Mutating a nanobody against a PemK/MazF family toxin

The target is a type II toxin-antitoxin system PemK/MazF family toxin from Chloroflexota.

Target sequence: MPSTTIYKQGDILLVPFPYTDQSAIKRRPAVVLSSETYNRLHPDIILAPITSQITNRPDEVSLVDWQTAGLLKPGVVKPILSSFDATLVRRQLGKLSANDLQAVRAMFAQILDLNP

Starting nanobody, numbered sequentially along the chain: QVQLVESGGGSVQAGGSLRLSCAASGTTSNIDRMGWFRQAPGKEREGVAALYLDDGYTYYADSVKGRFTVSLDNAKNTVYLQMNSLKPEDTALYYCAAIVKRVDSSGYRNFELYWGQGTQVTVSA

Computed backbone of the complex, before any changes:
């Protein structure tokens, strides 16, 4: 059974990412993209990672409201989707502002060719 | 409501050390984590370190990792920042911050960010 915690799209979670050297597990912030309905019904949640490396690539979203979202540095949502068992979530850092979530949704809709 | 009062700032030569303190008061039972941000002149505010009150987990910016240590005195609701091997680049106004987690009647989590007024740290070459 999944945890009693149900995450919503836009929640920012601290999750483990494997390192290539395998000597350490690096925790990274990531944003929940899967719907609340999906998250209730499945042990996994679908996340996109957030990095502090700021770029001007059109397929990334630089977060405007990163401080109120609970981040320590400006962050960029990468165009990467990963599925994680919800029990691996270290903690919730916060959630995206409405404007930042809208930008992330638009980016993924474009990348995945999801028309309204 | 949470009030944060910083202390311990000052001037020090490069290579020196300082210890900042941040005492929390008011409705402190819901504080999820406490930490430190800094802002140098003409730059954006950046996170430095954070400590989670439930289990003591700590998080550090890469620029300070190995030099700064955040710690908690639970009895006093006071978080400390021990700053060693200080560099001129560490010169900034340092702000204590607290994030309060509230669970609403539907079980959803909300987060609020509170700031102190800041304490100046100046590191001379």
């Amino acid at each position: 059974m999944p945890s009693t915690t149900i995450y919503k799209q836009g929640d920012i979670l601290l999750v483990p990412f494997p390192y290539t050297d395998q000597s350490a597990i690096k925790r990274r912030p990531a944003v929940v993209l899967s719907s609340e309905t999906y998250n209730r019904l499945h042990p996994d949640i679908i996340l996109a990672p957030i990095t502090s490396q700021i770029t001007n690539r059109p397929d990334e979203v630089s977060l405007v409201d990163w401080q109120t979202a609970g981040l320590l540095k400006p962050g960029v949502v990468k165009p990467i989707l990963s599925s994680f068992d919800a029990t691996l979530v270290r903690r919730q850092l916060g959630k995206l502002s409405a404007n930042d979530l809208q930008a992330v949704r638009a980016m993924f809709a474009q990348i995945l060719d999801l028309n309204p | 409501q949470v009030q944060l009062v910083e202390s311990g700032g000052g001037s020090v030569q490069a290579g020196g050390s300082l210890r900042l303190s941040c005492a929390a008061s008011g409705t402190t039972s819901n504080i999820d984590r406490m930490g430190w941000f800094r802002q140098a002149p003409g730059k954006e505010r950046e996170g430095v370190a954070a400590l989670y009150l439930d289990d003591g987990y700590t998080y550090y910016a890469d620029s300070v990792k190995g030099r700064f240590t955040v710690s908690l005195d639970n009895a006093k609701n006071t978080v400390y920042l021990q700053m060693n091997s200080l560099k001129p680049e560490d010169t900034a106004l340092y702000y204590c911050a607290a994030i309060v987690k509230r669970v609403d009647s539907s079980g959803y989590r909300n987060f609020e960010l509170y700031w102190g007024q800041g304490t100046q740290v100046t590191v001379s070459a």

All structures and binding outcomes here are computed predictions, with nothing measured in an experiment.

The first design is Arg33Val/Tyr57Gln/Phe111Thr. The nanobody's Arg33 (CDR1) hydrogen-bonds to the backbone of target Gly70 and Leu93, Tyr57 (CDR2) grazes the area around target Arg90, and Phe111 (CDR3) lies against target Gln92 and Gly94. It ranks worse than the start and cannot be placed reliably on the target. Valine cannot make those hydrogen bonds and threonine covers less surface, so either loss could matter.

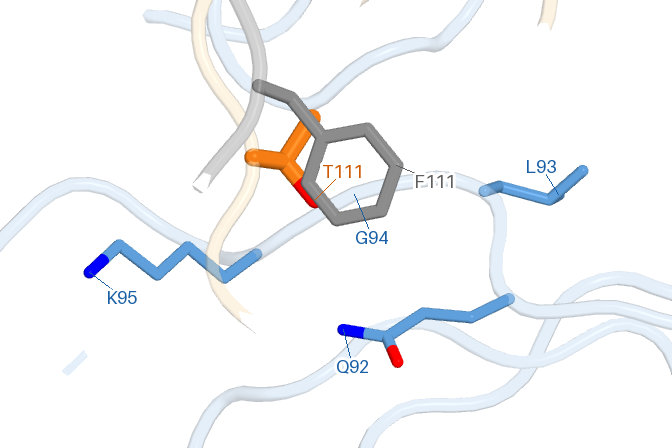
Phe111Thr beside target Gln92 to Lys95, with the old side chain gray, the new one orange and the target's residues blue. The close-ups each come from a single predicted structure, whose polar contacts are dashed; the text counts only contacts that most of the models share.

Next comes Ile99Arg/Gly107Lys, both in CDR3. Ile99 only brushes target Gly70, and Gly107 has no lasting contact. The pair is predicted to be damaging. The binding mode becomes uncertain, so contacts cannot explain why.

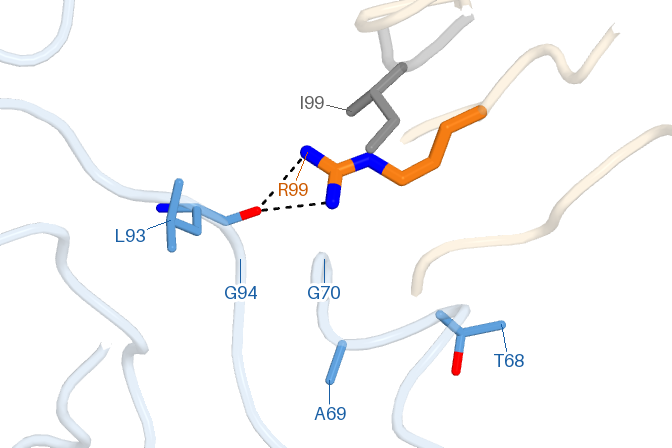
Ile99Arg near target Thr68 to Gly70, Leu93 and Gly94.

Tyr59Phe/Phe111Tyr removes a hydroxyl from the CDR2 ring touching target Leu72 and adds one to the ring over target Gln92 and Gly94. This is a poorer predicted binder, with no dependable placement. Even conservative swaps can cost something, though these two cannot be separated.

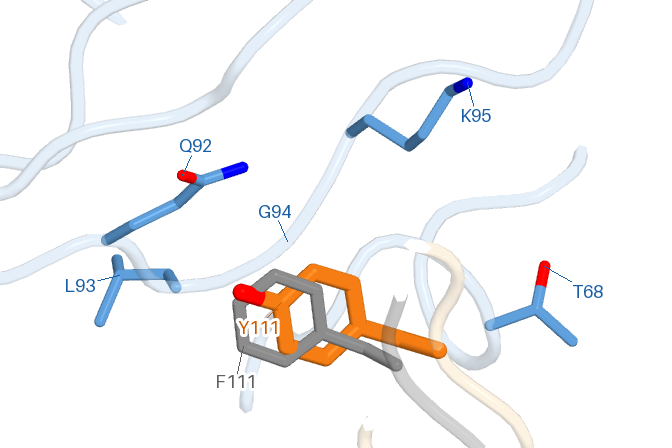
Phe111Tyr with target Thr68 and Gln92 to Lys95.

Arg33Met/Tyr52Gly changes the backbone-binding arginine and a CDR2 ring resting against target Arg91. It ranks worse, and the complex is unresolved. Plausibly, methionine's lack of hydrogen-bond donors or the gap left by glycine is responsible.

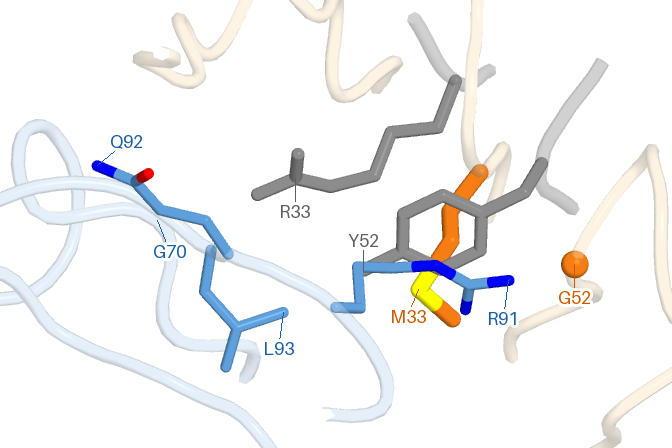
Arg33Met/Tyr52Gly near target Gly70 and Arg91 to Leu93.

Asp55Ser/Tyr59Arg/Ile99Leu/Arg109Tyr alters the contacts with target Leu72 and Gly70, along with two charged residues. Asp55 (CDR2) forms salt bridges with target Arg90 and Arg91, while Arg109 (CDR3) pairs with target Asp11 and contacts Tyr7 and Gln92. The combination is predicted to be damaging and has no clear binding mode. Removing an acid and adding a base near the target's arginines is one possible cause.

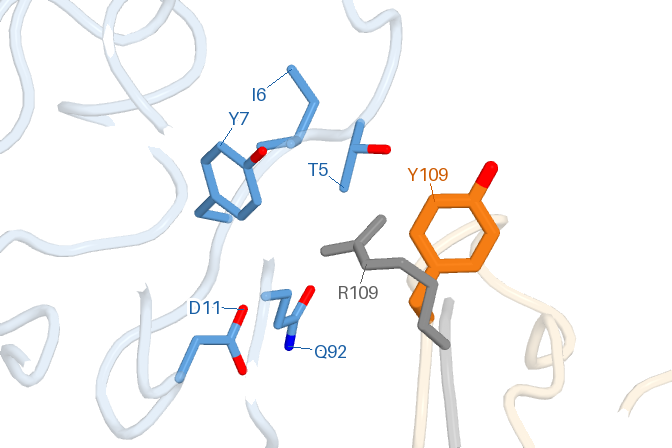
Arg109Tyr among target Thr5 to Tyr7, Asp11 and Gln92.

Tyr52Gln/Leu113His replaces the ring against target Arg91 and a CDR3 leucine touching target Gln67. The design ranks worse, with its position in doubt. Both mutations make a packing residue more polar, which may weaken those contacts.

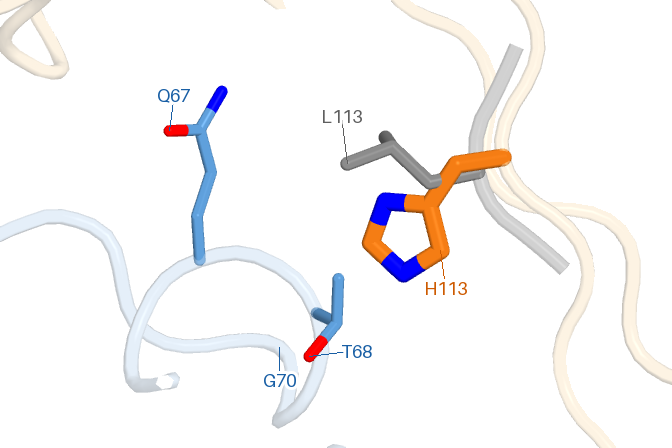
Leu113His beside target Gln67, Thr68 and Gly70.

Val100Thr/Tyr108His/Arg109Tyr lies entirely in CDR3. Val100 has no steady partner, Tyr108 touches target Lys8 and Lys95, and both Tyr108 and Arg109 bond to target Asp11. It ranks far better and becomes the best design so far. His108 now hydrogen-bonds to target Glu36 and sits against Ile6 and Lys8, Tyr109 meets target Met1, Thr5 and Gln92, and Thr100 stays out of contact. The loop seems to fit the target's N-terminal segment better, although no single mutation can take the credit.

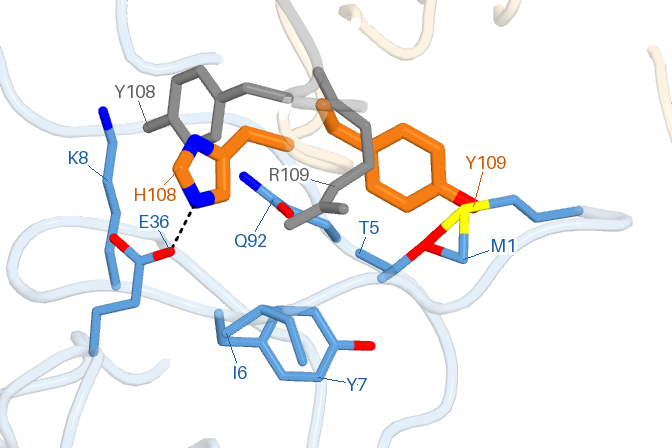
Tyr108His/Arg109Tyr with target Met1, Thr5 to Lys8, Glu36 and Gln92.

On that background, Arg33Asp/Tyr52Gln/Tyr59Arg/Tyr109Trp changes the residues contacting target Gly70 and Leu93, Arg91, Leu72, and Thr5, respectively. The result is a far poorer predicted binder that cannot be positioned reliably. Aspartate cannot donate hydrogen bonds to backbone carbonyls, but it is only one of several suspects.

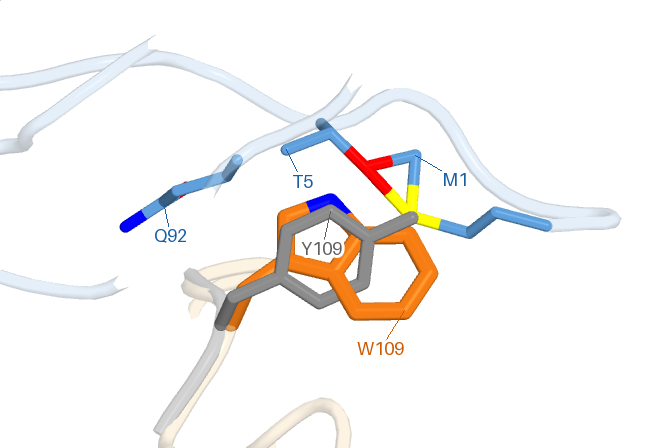
Tyr109Trp, laid onto the earlier design's pose, near target Met1, Thr5 and Gln92.

Tyr52Met/Asn110Gln swaps the ring at target Arg91 and lengthens a CDR3 amide that hydrogen-bonds to target Lys95. It ranks worse. Met52 and Gln110 keep the same partners, so the contacts offer little explanation. A flat ring may simply support arginine better than a flexible chain does.

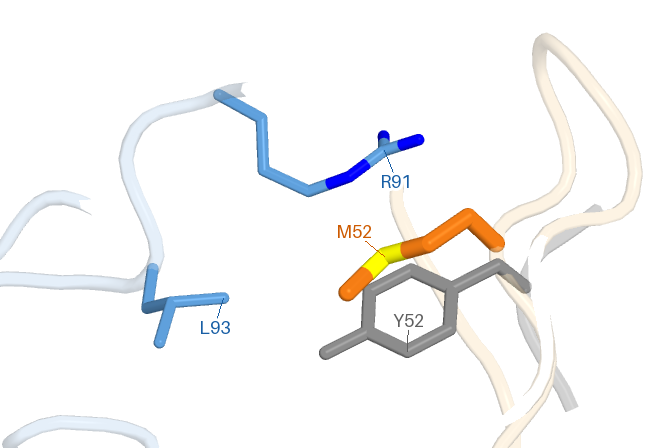
Tyr52Met beside target Arg91 and Leu93.

Arg33Tyr/Tyr52Ile/His108Leu replaces the side chains that meet the target's Gly70 and Leu93 backbone, Arg91 and Glu36. This is predicted to be severely damaging, and no trustworthy complex emerges. Leucine cannot hydrogen-bond to target Glu36, which may compound the other changes.

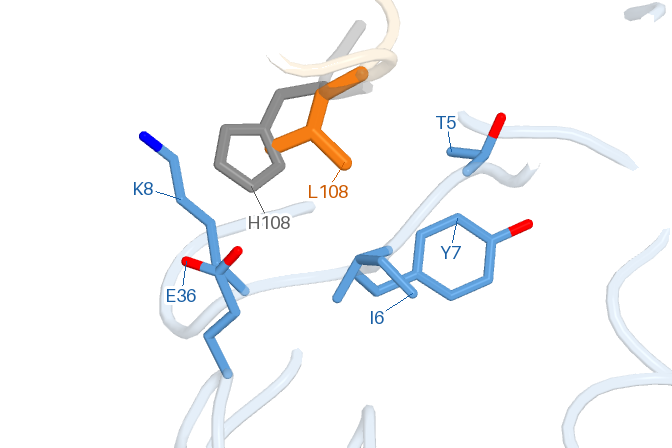
His108Leu, laid onto the earlier design's pose, near target Thr5 to Lys8 and Glu36.

Tyr52Leu/Tyr59Asn/Ile99Tyr/Phe111Arg removes the rings at target Arg91, Leu72 and Gln92 to Gly94, and adds one where Ile99 skims target Gly70. It ranks far worse, leaving the binding mode undefined. Losing so much aromatic packing is a likely contributor.

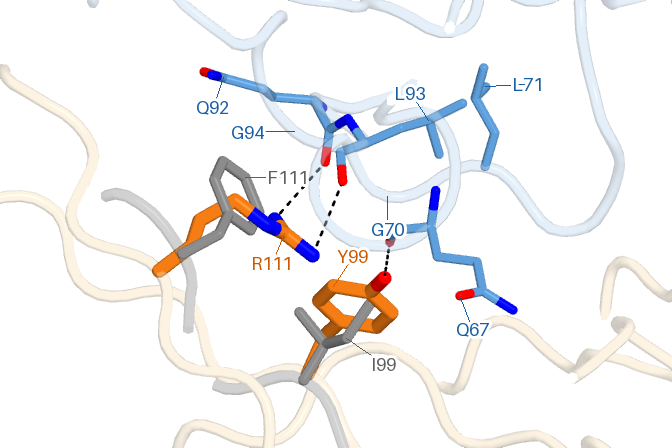
Ile99Tyr/Phe111Arg near target Gln67, Gly70, Leu71 and Gln92 to Gly94.

Tyr52Asn/His108Ser shrinks the residues facing target Arg91 and Glu36. This design is a far poorer predicted binder. Asn52 hydrogen-bonds to target Arg91, and Ser108 bonds to target Ile6 and Lys8 instead of Glu36. The nanobody's Asp55 loses its salt bridges, while its Asp32 and the like-charged Arg33 both end up near target Arg91. The interface appears to shift, and the new bonds apparently do not compensate.

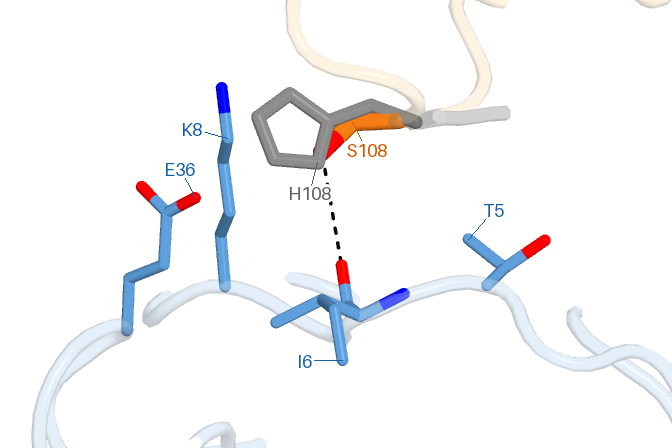
His108Ser with target Thr5, Ile6, Lys8 and Glu36.

Tyr57Glu/Ile99Arg puts charges at Tyr57, which now has no lasting contact, and Ile99, which just reaches target Gly70. It ranks far better and is carried forward. Glu57 forms salt bridges with target Arg90 and Arg91, and Arg99 takes over from the nanobody's Arg33 in bonding to the target's Leu93 backbone. An extra acid facing a basic strand is the likeliest benefit. Ile99Arg also appeared in a design that ranked worse, so its value may depend on context.

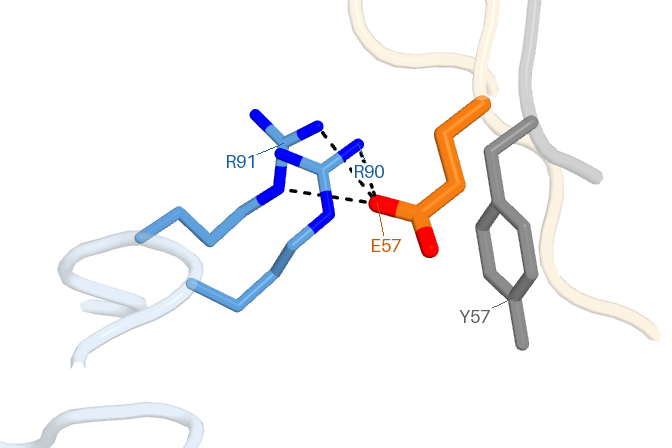
Tyr57Glu facing target Arg90 and Arg91.

Tyr59Phe/Arg102Trp/Gly107Lys/Glu112Lys changes residues with little contact. Tyr59 now only grazes target Leu72, Gly107 skims target Thr4 to Ile6, and Arg102 and Glu112 in CDR3 have no steady partners. The set is predicted to be advantageous and becomes the best design so far. Phe59 settles against target Leu14, while Lys107 rests on target Thr4 and Ile6 and makes a backbone-to-backbone hydrogen bond with Ile6. Trp102 and Lys112 stay out of contact. Added packing may help, but Tyr59Phe and Gly107Lys each featured in an earlier setback, so neither guarantees a gain.

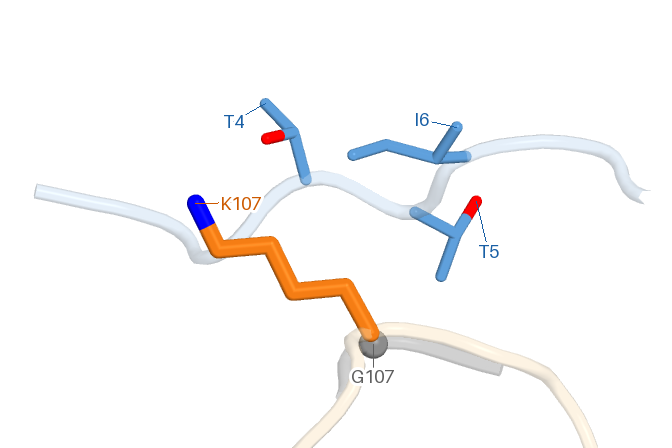
Gly107Lys alongside target Thr4, Thr5 and Ile6.

Glu57Ser/Tyr109Arg replaces the acid now bridging target Arg27, Arg90 and Arg91, and the ring touching target Thr5 and Gln92. It ranks far worse, with no reliable placement. The lost salt bridges are a natural suspect, though the arginine could contribute.

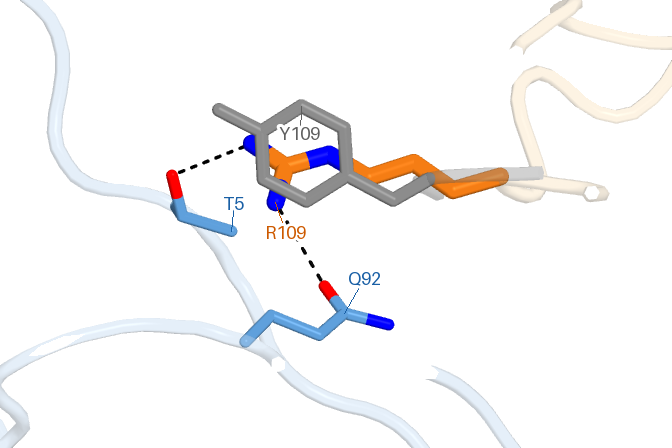
Tyr109Arg near target Thr5 and Gln92.

Asp55Ala/Phe59Leu/Arg99Lys alters the residues engaging target Arg90 and Arg91, Leu14, and the Leu93 backbone. The prediction is that this is strongly damaging. Ala55 hardly reaches target Arg90 and Leu59 only brushes target Leu72, whereas Lys99 still bonds to target Leu93 and adds the Thr68 backbone. That points toward the missing acid or ring as the cause.

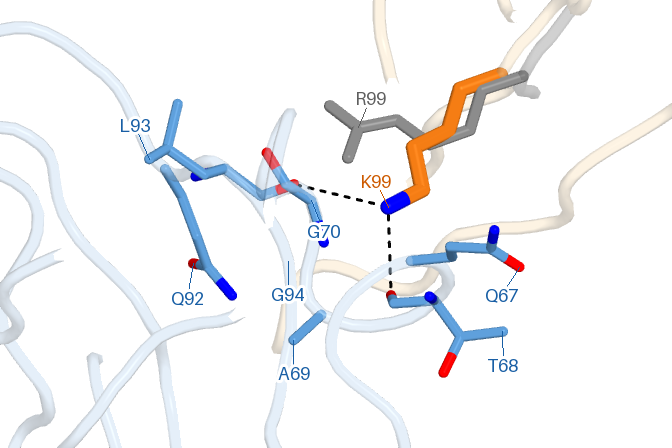
Arg99Lys with target Gln67 to Gly70 and Gln92 to Gly94.

Lys107Gly/Tyr109Lys changes the residue lying along target Thr4 and Ile6 and the ring at target Thr5 and Gln92. It is predicted to be tolerated, ranking about the same, and is not kept. Gly107 makes only faint contact, while Lys109 still touches target Thr5 and gains a backbone hydrogen bond to Lys95. Unless the effects cancel, neither Lys107 nor Tyr109 seems essential.

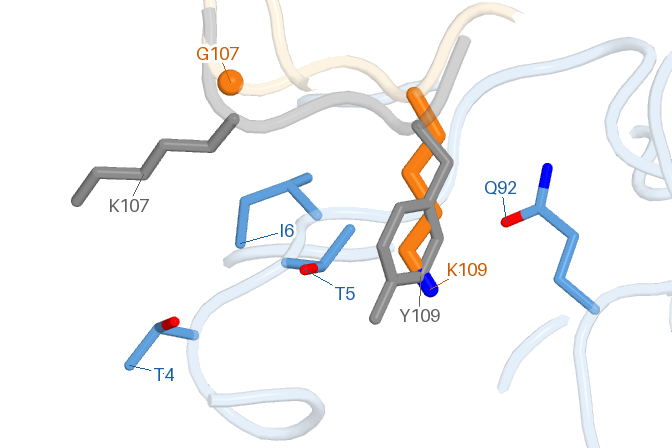
Lys107Gly/Tyr109Lys near target Thr4 to Ile6 and Gln92.

The best design overall carries Tyr57Glu/Tyr59Phe/Ile99Arg/Val100Thr/Arg102Trp/Gly107Lys/Tyr108His/Arg109Tyr/Glu112Lys. It ranks far better than the start and has a confidently predicted interface.

Final sequence: QVQLVESGGGSVQAGGSLRLSCAASGTTSNIDRMGWFRQAPGKEREGVAALYLDDGETFYADSVKGRFTVSLDNAKNTVYLQMNSLKPEDTALYYCAARTKWVDSSKHYNFKLYWGQGTQVTVSA

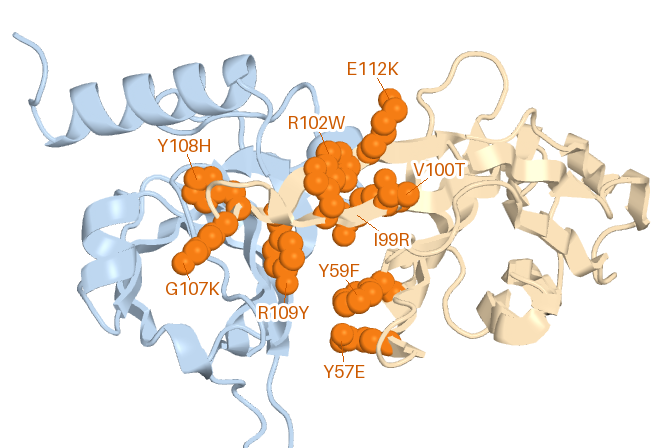
The whole final complex, with the target pale blue, the nanobody pale orange and side chains that differ from the start as orange spheres.

The predictions favor an acidic CDR2, with Asp54, Asp55 and Glu57 facing the target's cluster of Arg27, Arg90 and Arg91. They also favor rings at nanobody positions 52, 59 and 111, against target Arg91, Leu14 and the Gln92 to Gly94 stretch, respectively. The target's backbone at Gly70 and Leu93 suits long hydrogen-bond donors such as the nanobody's Arg33 and Arg99, while target Glu36 and Lys95 find polar partners in His108 and Asn110. Nanobody positions 107 and 109 look more forgiving.

The predictions argue against removing the CDR2 acids or replacing the nanobody's Arg33, Tyr52, His108 or Phe111. Every design that did so ranks worse, although each carried other mutations too, so these are patterns rather than isolated effects.